Walking a Nanobody Across a Helical Surface of a Bacterial DUF465 Domain

The surface covered here is helical and chemically mixed: a greasy patch of leucine, alanine and threonine side chains, bordered by acidic residues on some sides and by arginines and a histidine on others. It belongs to a DUF465 domain-containing protein from Bacteria, and the binder is a nanobody that reaches it with all three of its loops (CDR1, CDR2 and CDR3). The structures and the effects on binding described below all come from a prediction model; they are reasonable guesses, not measurements.

Target sequence: MLGENHSIHHEFPDFHQKIDALVDADPTFKALVLEHDKLDKQIRGLEMRESPISDPEMERLKQERIRLKDTIYHRLG
Starting nanobody sequence: QVQLVESGGGLVQVGGSLRLSCVVSGSISDLGIMGWYRQAPGKRREMVADILVTGTAVYAGSVKGRFTISRDNAKKTSYLQMNNVKPEDTGVYYCRLIGYSDYWGQGTQVTVSS

Folding the sequences together gives this model.
């Protein structure tokens, strides 16, 4: 999927330059963004394929993505 | 109300080992990133290690290969295993929780003696 490295950029359109700067300077922030975008790709792939993953398991993945997004947001502020 | 309590600090000989623990107490549903930071006298507080909710660990270059961070989400606890300690590891070690809010422990002293 084209543009996956930009998934967190789509969530935070006003912070593109700060996100890029933190990814370059902060290895923990870089790890956060990579983990979030990997999980987001996983979730989108499962939804598009109508995968046999259970509804509670899909909800768990979506909650984990939300937690990563919130942690990223906290570090942007 | 969320509180972070460090334990395991103390005196350790150069080349020795020490294990720090941080227990998160209070009403919290989101553990987030758990981390360990340290501050030597007259210096800035610096990151030692962070561990993501997924279990991915990130280390400062000065401790990589010597320290290991881990977490037990069921016990709401993070651990810092300090091996092959050096005099420059001396300082106050703070645990940190980054989730919806940012929380710090009170710190525990680690002193490396020769």

Residues are numbered along each chain as shown. In the starting model, CDR2 does most of the work. The binder's L52 lies against the target's A31, L32 and E35, its V58 against P27 and T28, and its D50 hydrogen-bonds to T28, while T54 and T56 hydrogen-bond to E35. From CDR1, I33 rests on L32 and T71, and D30 forms a salt bridge with R67. CDR3 contributes little, and its R96 sits near R75, which has the same charge. Each step below changes the parent sequence, meaning the best design so far.

1. Step 1 combines D30S in CDR1 with L52W in CDR2. The pair is predicted to weaken binding, so the parent sequence stays. D30 had paired with R67, and L52 had covered A31, L32 and E35; the model does not place the variant with confidence, so no new contacts can be read. One likely factor is that serine has no charge to offer R67, but the two substitutions cannot be separated.

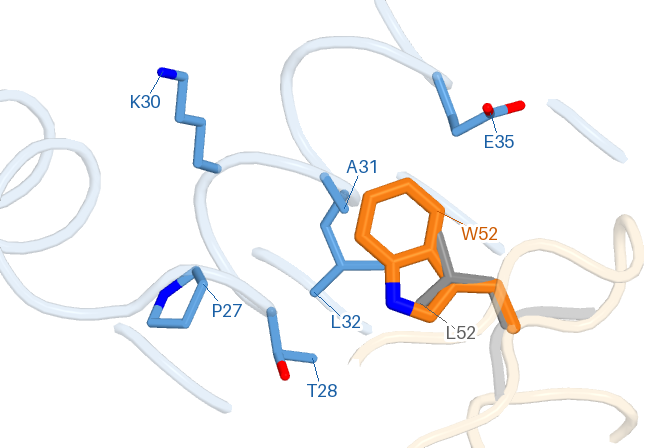
L52W, with the old side chain in gray, the new one in orange and target residues including A31, L32 and E35 in blue, laid onto the earlier pose. These views use one predicted model apiece and draw its polar contacts as dashes; the description keeps to bonds found in a majority of the models.

2. Step 2 joins D50Y and L52Q, both in CDR2. Binding is again predicted to weaken, and neither substitution is kept. D50 had hydrogen-bonded to T28, beside L52 on its greasy patch. The variant's pose is uncertain, but glutamine is probably too polar to replace leucine against A31 and L32. What D50Y adds to the loss is unknown.

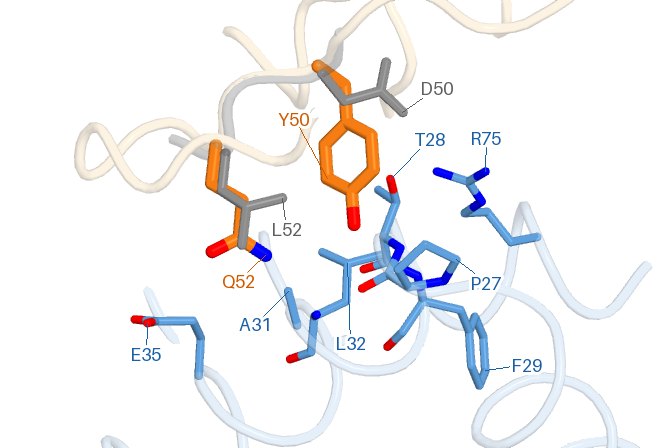
D50Y and L52Q near T28, A31, L32 and R75, laid onto the earlier pose.

3. Step 3 is G99T alone, in CDR3. Predicted binding is essentially unchanged, and the parent sequence is retained. G99 made only slight contact with H74; T99 gives H74 a hydrogen bond from its backbone, and I33 also comes to rest on T28. These gains do not register in the outcome, and the contacts do not explain why.

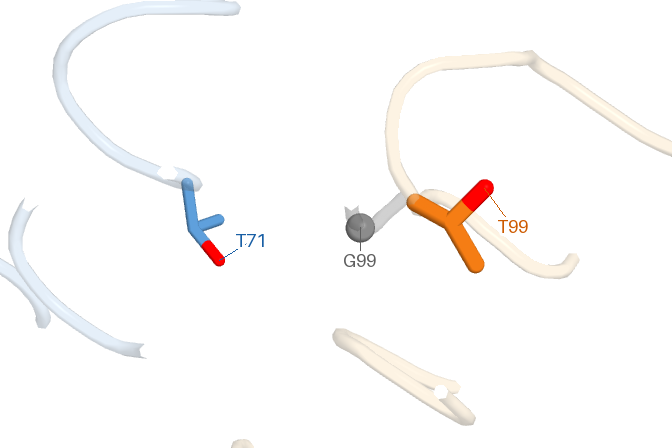
G99T, with the target's T71.

4. Step 4 pairs L52R with T54G in CDR2. It is predicted to weaken binding, and the parent sequence carries on. L52 had covered A31, L32 and E35, while T54 had both touched and hydrogen-bonded to E35. No reliable pose emerges for the variant. Glycine has no side chain with which to reach E35, which may be part of the cost, though arginine at 52 changes at the same time.

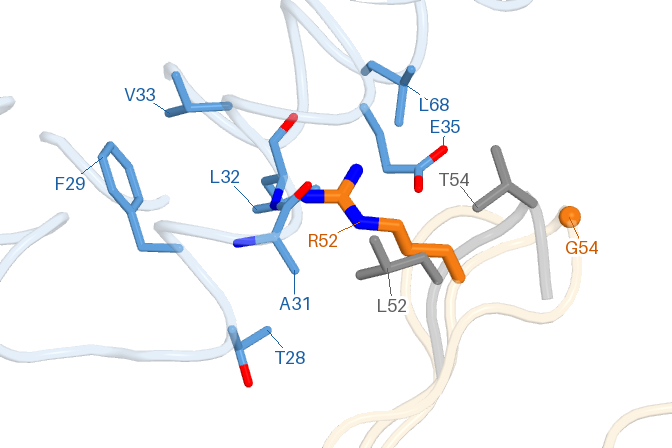
L52R and T54G near A31, L32, E35 and L68, laid onto the earlier pose.

5. Step 5 is S101H, in CDR3. The prediction barely moves, and S101 stays. Neither serine nor histidine holds a lasting contact with the target here, which fits a position that has little influence on the interface.

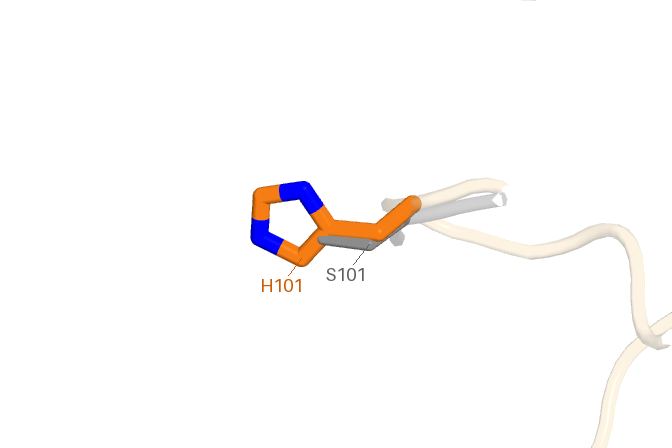
S101H, with the old binder laid onto the new pose and no target residue close enough to be drawn.

6. Step 6 tests L52G by itself. It is predicted to weaken binding, so L52 remains. Here the loss belongs to one position: leucine had covered A31, L32 and E35, and glycine has no side chain to do so. The model loses its confident placement, consistent with this nonpolar contact helping to hold the complex together.

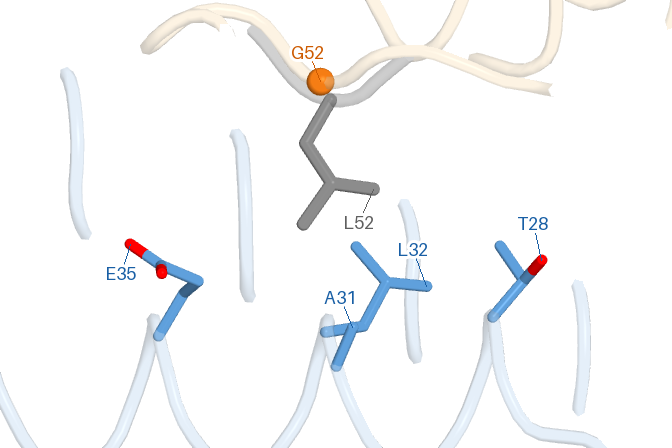
L52G near T28, A31, L32 and E35, laid onto the earlier pose.

7. Step 7 brings I98E and G99T together in CDR3. The pair is predicted to strengthen binding and becomes the new parent sequence. I98 had only grazed H74 and R75; E98 lies against H74 and forms a salt bridge with R75. D50 also gains a salt bridge with R75, while T54 gives up its hydrogen bond to E35. Since G99T alone changed little in step 3, the gain probably rests on E98, whose negative charge suits R75.

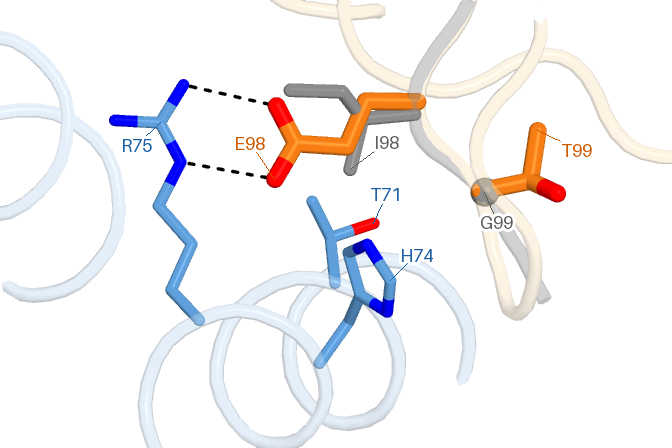
I98E and G99T, with the target's T71, H74 and R75.

8. Step 8 couples L52Q with E98Q. Binding is predicted to weaken greatly, and both L52 and E98 are kept. The variant has no dependable pose. Glutamine is neutral, so it cannot keep E98's salt bridge with R75, and at 52 it again puts a polar group where leucine met A31 and L32. The share of each is unresolved.

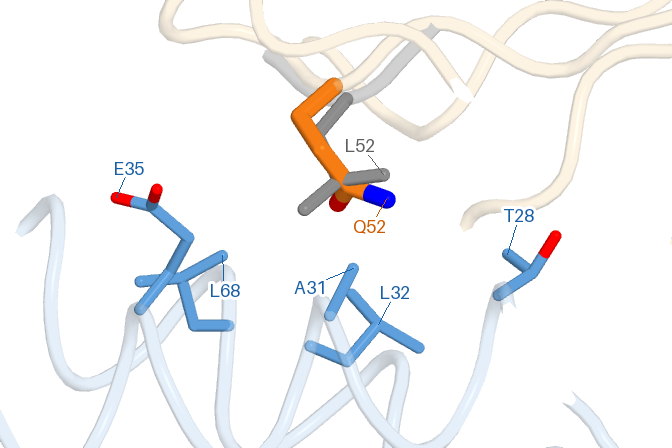
L52Q near A31, L32, E35 and L68, laid onto the earlier pose.

9. Step 9 changes neighbors in CDR3, E98P and T99V. The result is a large predicted weakening, and the parent sequence holds. E98 had touched H74 and paired with R75, while T99 made only light contact with D70, T71 and H74. Proline carries no charge for R75, a plausible reason for the loss, although T99V is not tested apart from it.

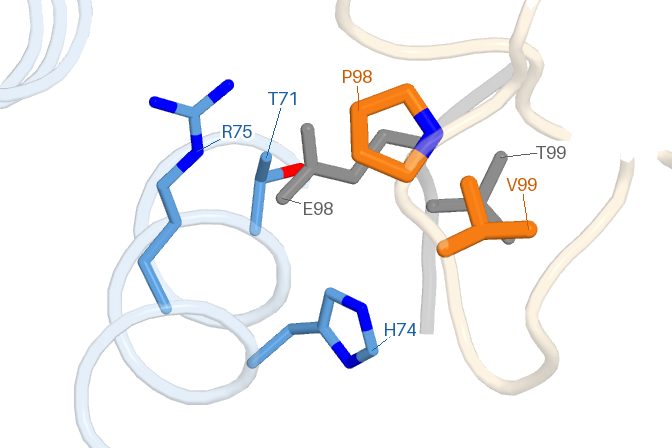
E98P and T99V near T71, H74 and R75, laid onto the earlier pose.

10. Step 10 combines V58L in CDR2 with D102L in CDR3. It is predicted to weaken binding greatly, and neither is adopted. V58 had sat against P27 and T28; D102 had only brushed H74. Leucine is as greasy as valine but larger, so a tight fit at 58 may be disturbed. The uncertain pose cannot confirm this, and D102L may contribute.

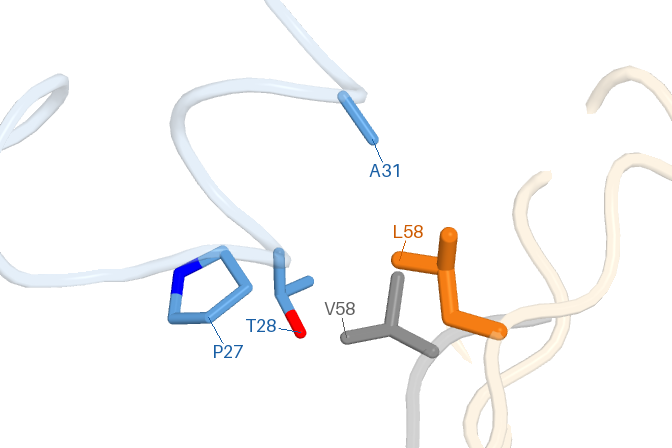
V58L, with the target's P27, T28 and A31.

11. Step 11 is V53F, a single substitution in CDR2. It is predicted to strengthen binding, and F53 joins the parent sequence. V53 had touched L68; F53 covers both L68 and R67, and L31 in CDR1 gains a backbone hydrogen bond to R67. The larger aromatic ring likely helps by offering more surface to both residues.

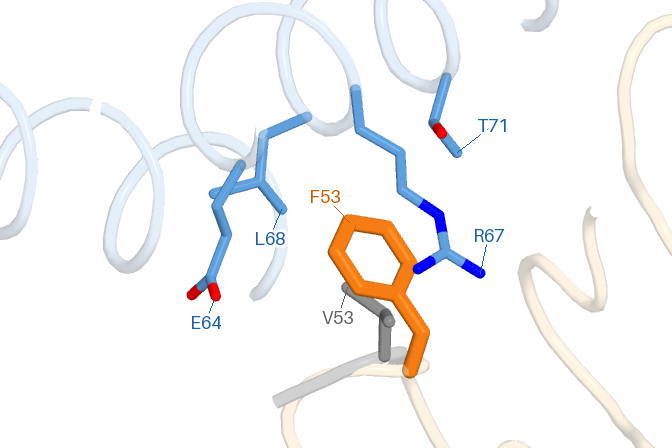
V53F, with the target's E64, R67, L68 and T71.

12. Step 12 is V58G alone. Predicted binding falls sharply, and V58 stays. Valine had rested on P27 and T28, and glycine leaves nothing to fill that space. With no second substitution to share the blame, this step shows that the model depends on a side chain at 58.

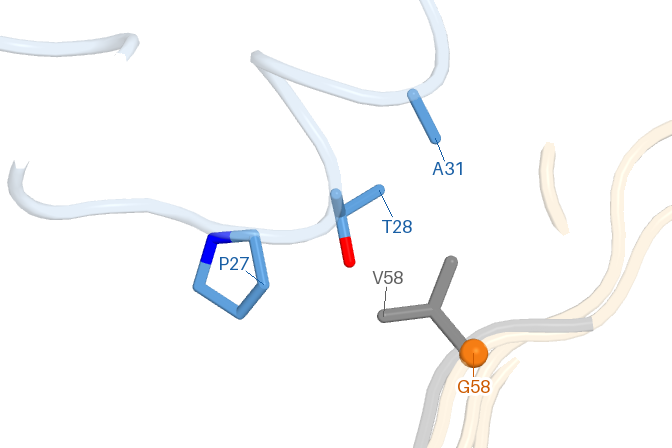
V58G near P27, T28 and A31, laid onto the earlier pose.

13. Step 13 pairs I33K in CDR1 with T54Q in CDR2. A large predicted weakening follows, and the parent sequence is unchanged. I33 had lain against L32 and T71, and T54 against E35. Lysine's charge is a poor match for L32, which may explain part of the loss; T54Q is not isolated, and the pose is unclear.

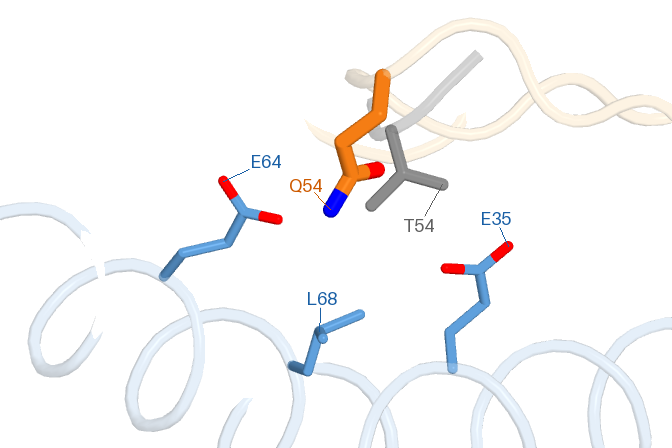
T54Q near E35, E64 and L68, laid onto the earlier pose.

14. Step 14 joins F53N in CDR2 with Y100W in CDR3. Binding is predicted to weaken greatly, and F53 and Y100 remain. The binder shifts on the target. N53 only skims E64 and R67, L31 loses its hydrogen bond to R67, and W100 lacks the backbone hydrogen bond that Y100 made to H74. Small, polar asparagine probably cannot replace phenylalanine's cover, but the effects are mixed.

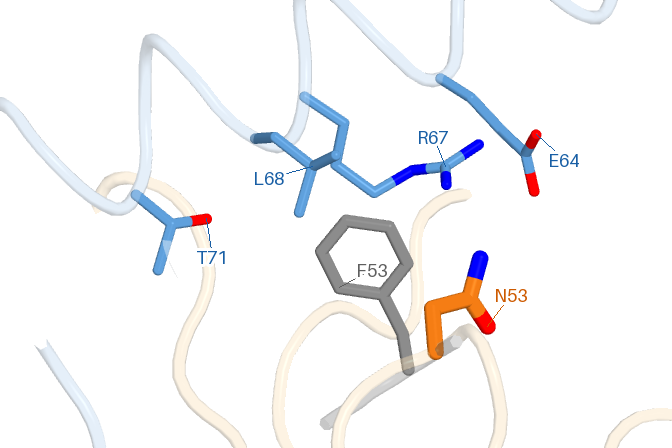
F53N, with the target's E64, R67, L68 and T71.

15. Step 15 puts F53M together with S101R. The pair is predicted to weaken binding, and F53 is kept again. M53 still touches L68 but no longer covers R67, while residue 101 has only faint contact with H74 before and after. Losing the aromatic ring beside R67 may matter most, though S101R cannot be ruled out.

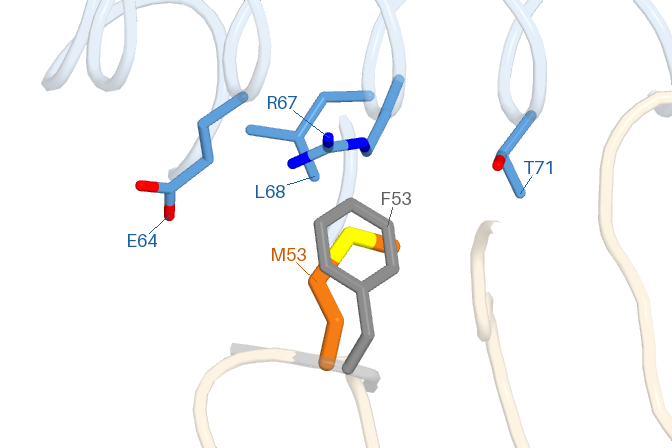
F53M, with the target's E64, R67, L68 and T71.

16. Step 16 combines I33W in CDR1 with Y100W in CDR3. Predicted binding drops by a large margin, and neither tryptophan is carried forward. I33 had rested on L32 and T71, and Y100's backbone had hydrogen-bonded to H74. Tryptophan is nonpolar but much bulkier than isoleucine, so crowding at 33 is possible. The unreliable pose leaves the cause open.

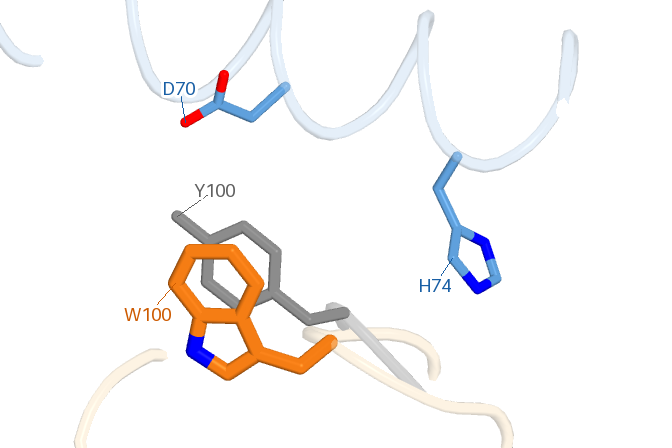
Y100W near D70 and H74, laid onto the earlier pose.

17. Step 17 is T99S, in CDR3. It leaves predicted binding about where it was, and T99 stays. S99 gains a backbone hydrogen bond to H74, while E98 loses both its hydrogen bond to H74 and its packing there. One plausible reading is that these changes offset each other.

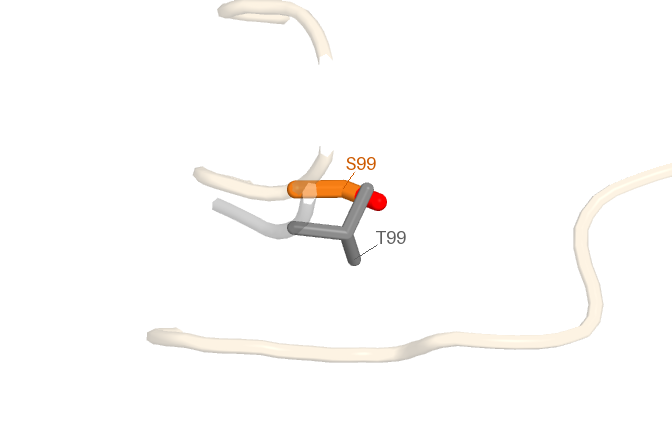
T99S, with no target residue close enough to be drawn.

18. Step 18 pairs T54S in CDR2 with Y100R in CDR3. The pair is predicted to strengthen binding, and both enter the parent sequence. S54 hydrogen-bonds to E35, which T54 had only touched. R100 keeps the backbone hydrogen bond to H74 and adds a salt bridge with D70, a natural match of opposite charges. D102 now rests on H74, while F53 loses L68 and E98 its hydrogen bond to H74. How the gain divides between the two is unknown.

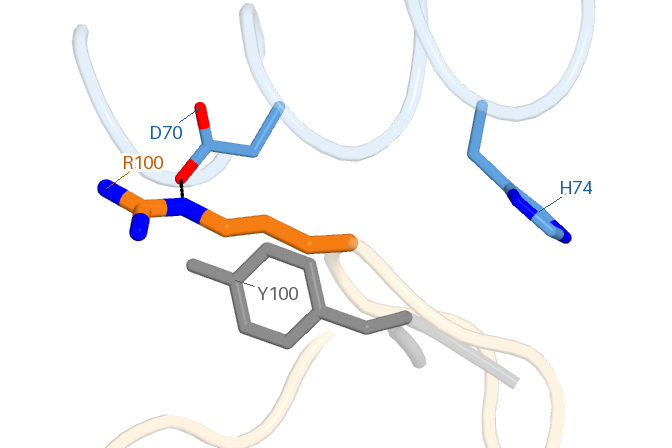
Y100R, with the target's D70 and H74.

The best design overall is therefore the product of step 18. It carries V53F, T54S, I98E, G99T and Y100R, and is predicted to bind far more strongly than the starting nanobody, with moderate confidence in the modelled interface.

Final nanobody sequence: QVQLVESGGGLVQVGGSLRLSCVVSGSISDLGIMGWYRQAPGKRREMVADILFSGTAVYAGSVKGRFTISRDNAKKTSYLQMNNVKPEDTGVYYCRLETRSDYWGQGTQVTVSS

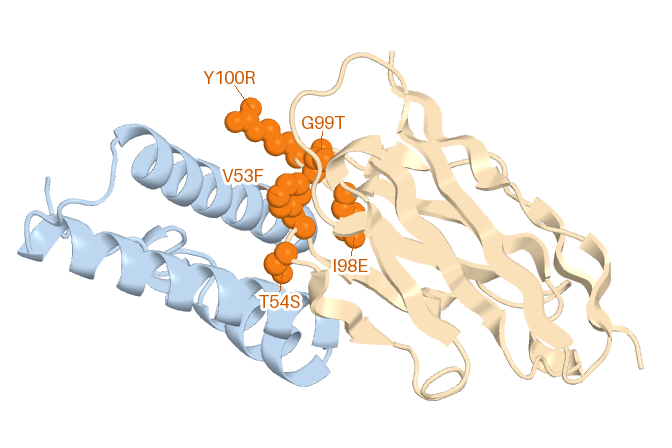
The whole final complex, with the target in pale blue, the binder in pale orange and the side chains that differ from the start as orange spheres.

What this target wants from a binder, as far as the predictions show, is a greasy center with well-placed charges around it. At 52, they favor leucine over A31, L32 and E35: glycine fails alone, and tryptophan, glutamine and arginine fail in pairs. At 58, valine suits P27 and T28; glycine fails alone, and leucine fails alongside D102L. Isoleucine at 33 is the safer choice, since lysine and tryptophan both appear only in losing pairs.

Around that center, phenylalanine at 53 is favored beside R67, with asparagine and methionine doing worse in company. Charges should oppose the target's: glutamate at 98 for R75, and probably arginine at 100 for D70, while D30 and D50 are best left to face R67 and R75. At 54, a small hydroxyl side chain near E35 looks suitable, though serine's own effect is not isolated. Positions 99 and 101 tolerate some change, as G99T, T99S and S101H show. The predictions advise against removing the side chain at 52 or 58, and against placing polar or charged groups over A31 and L32. R96, still close to the like-charged R75, remains untested.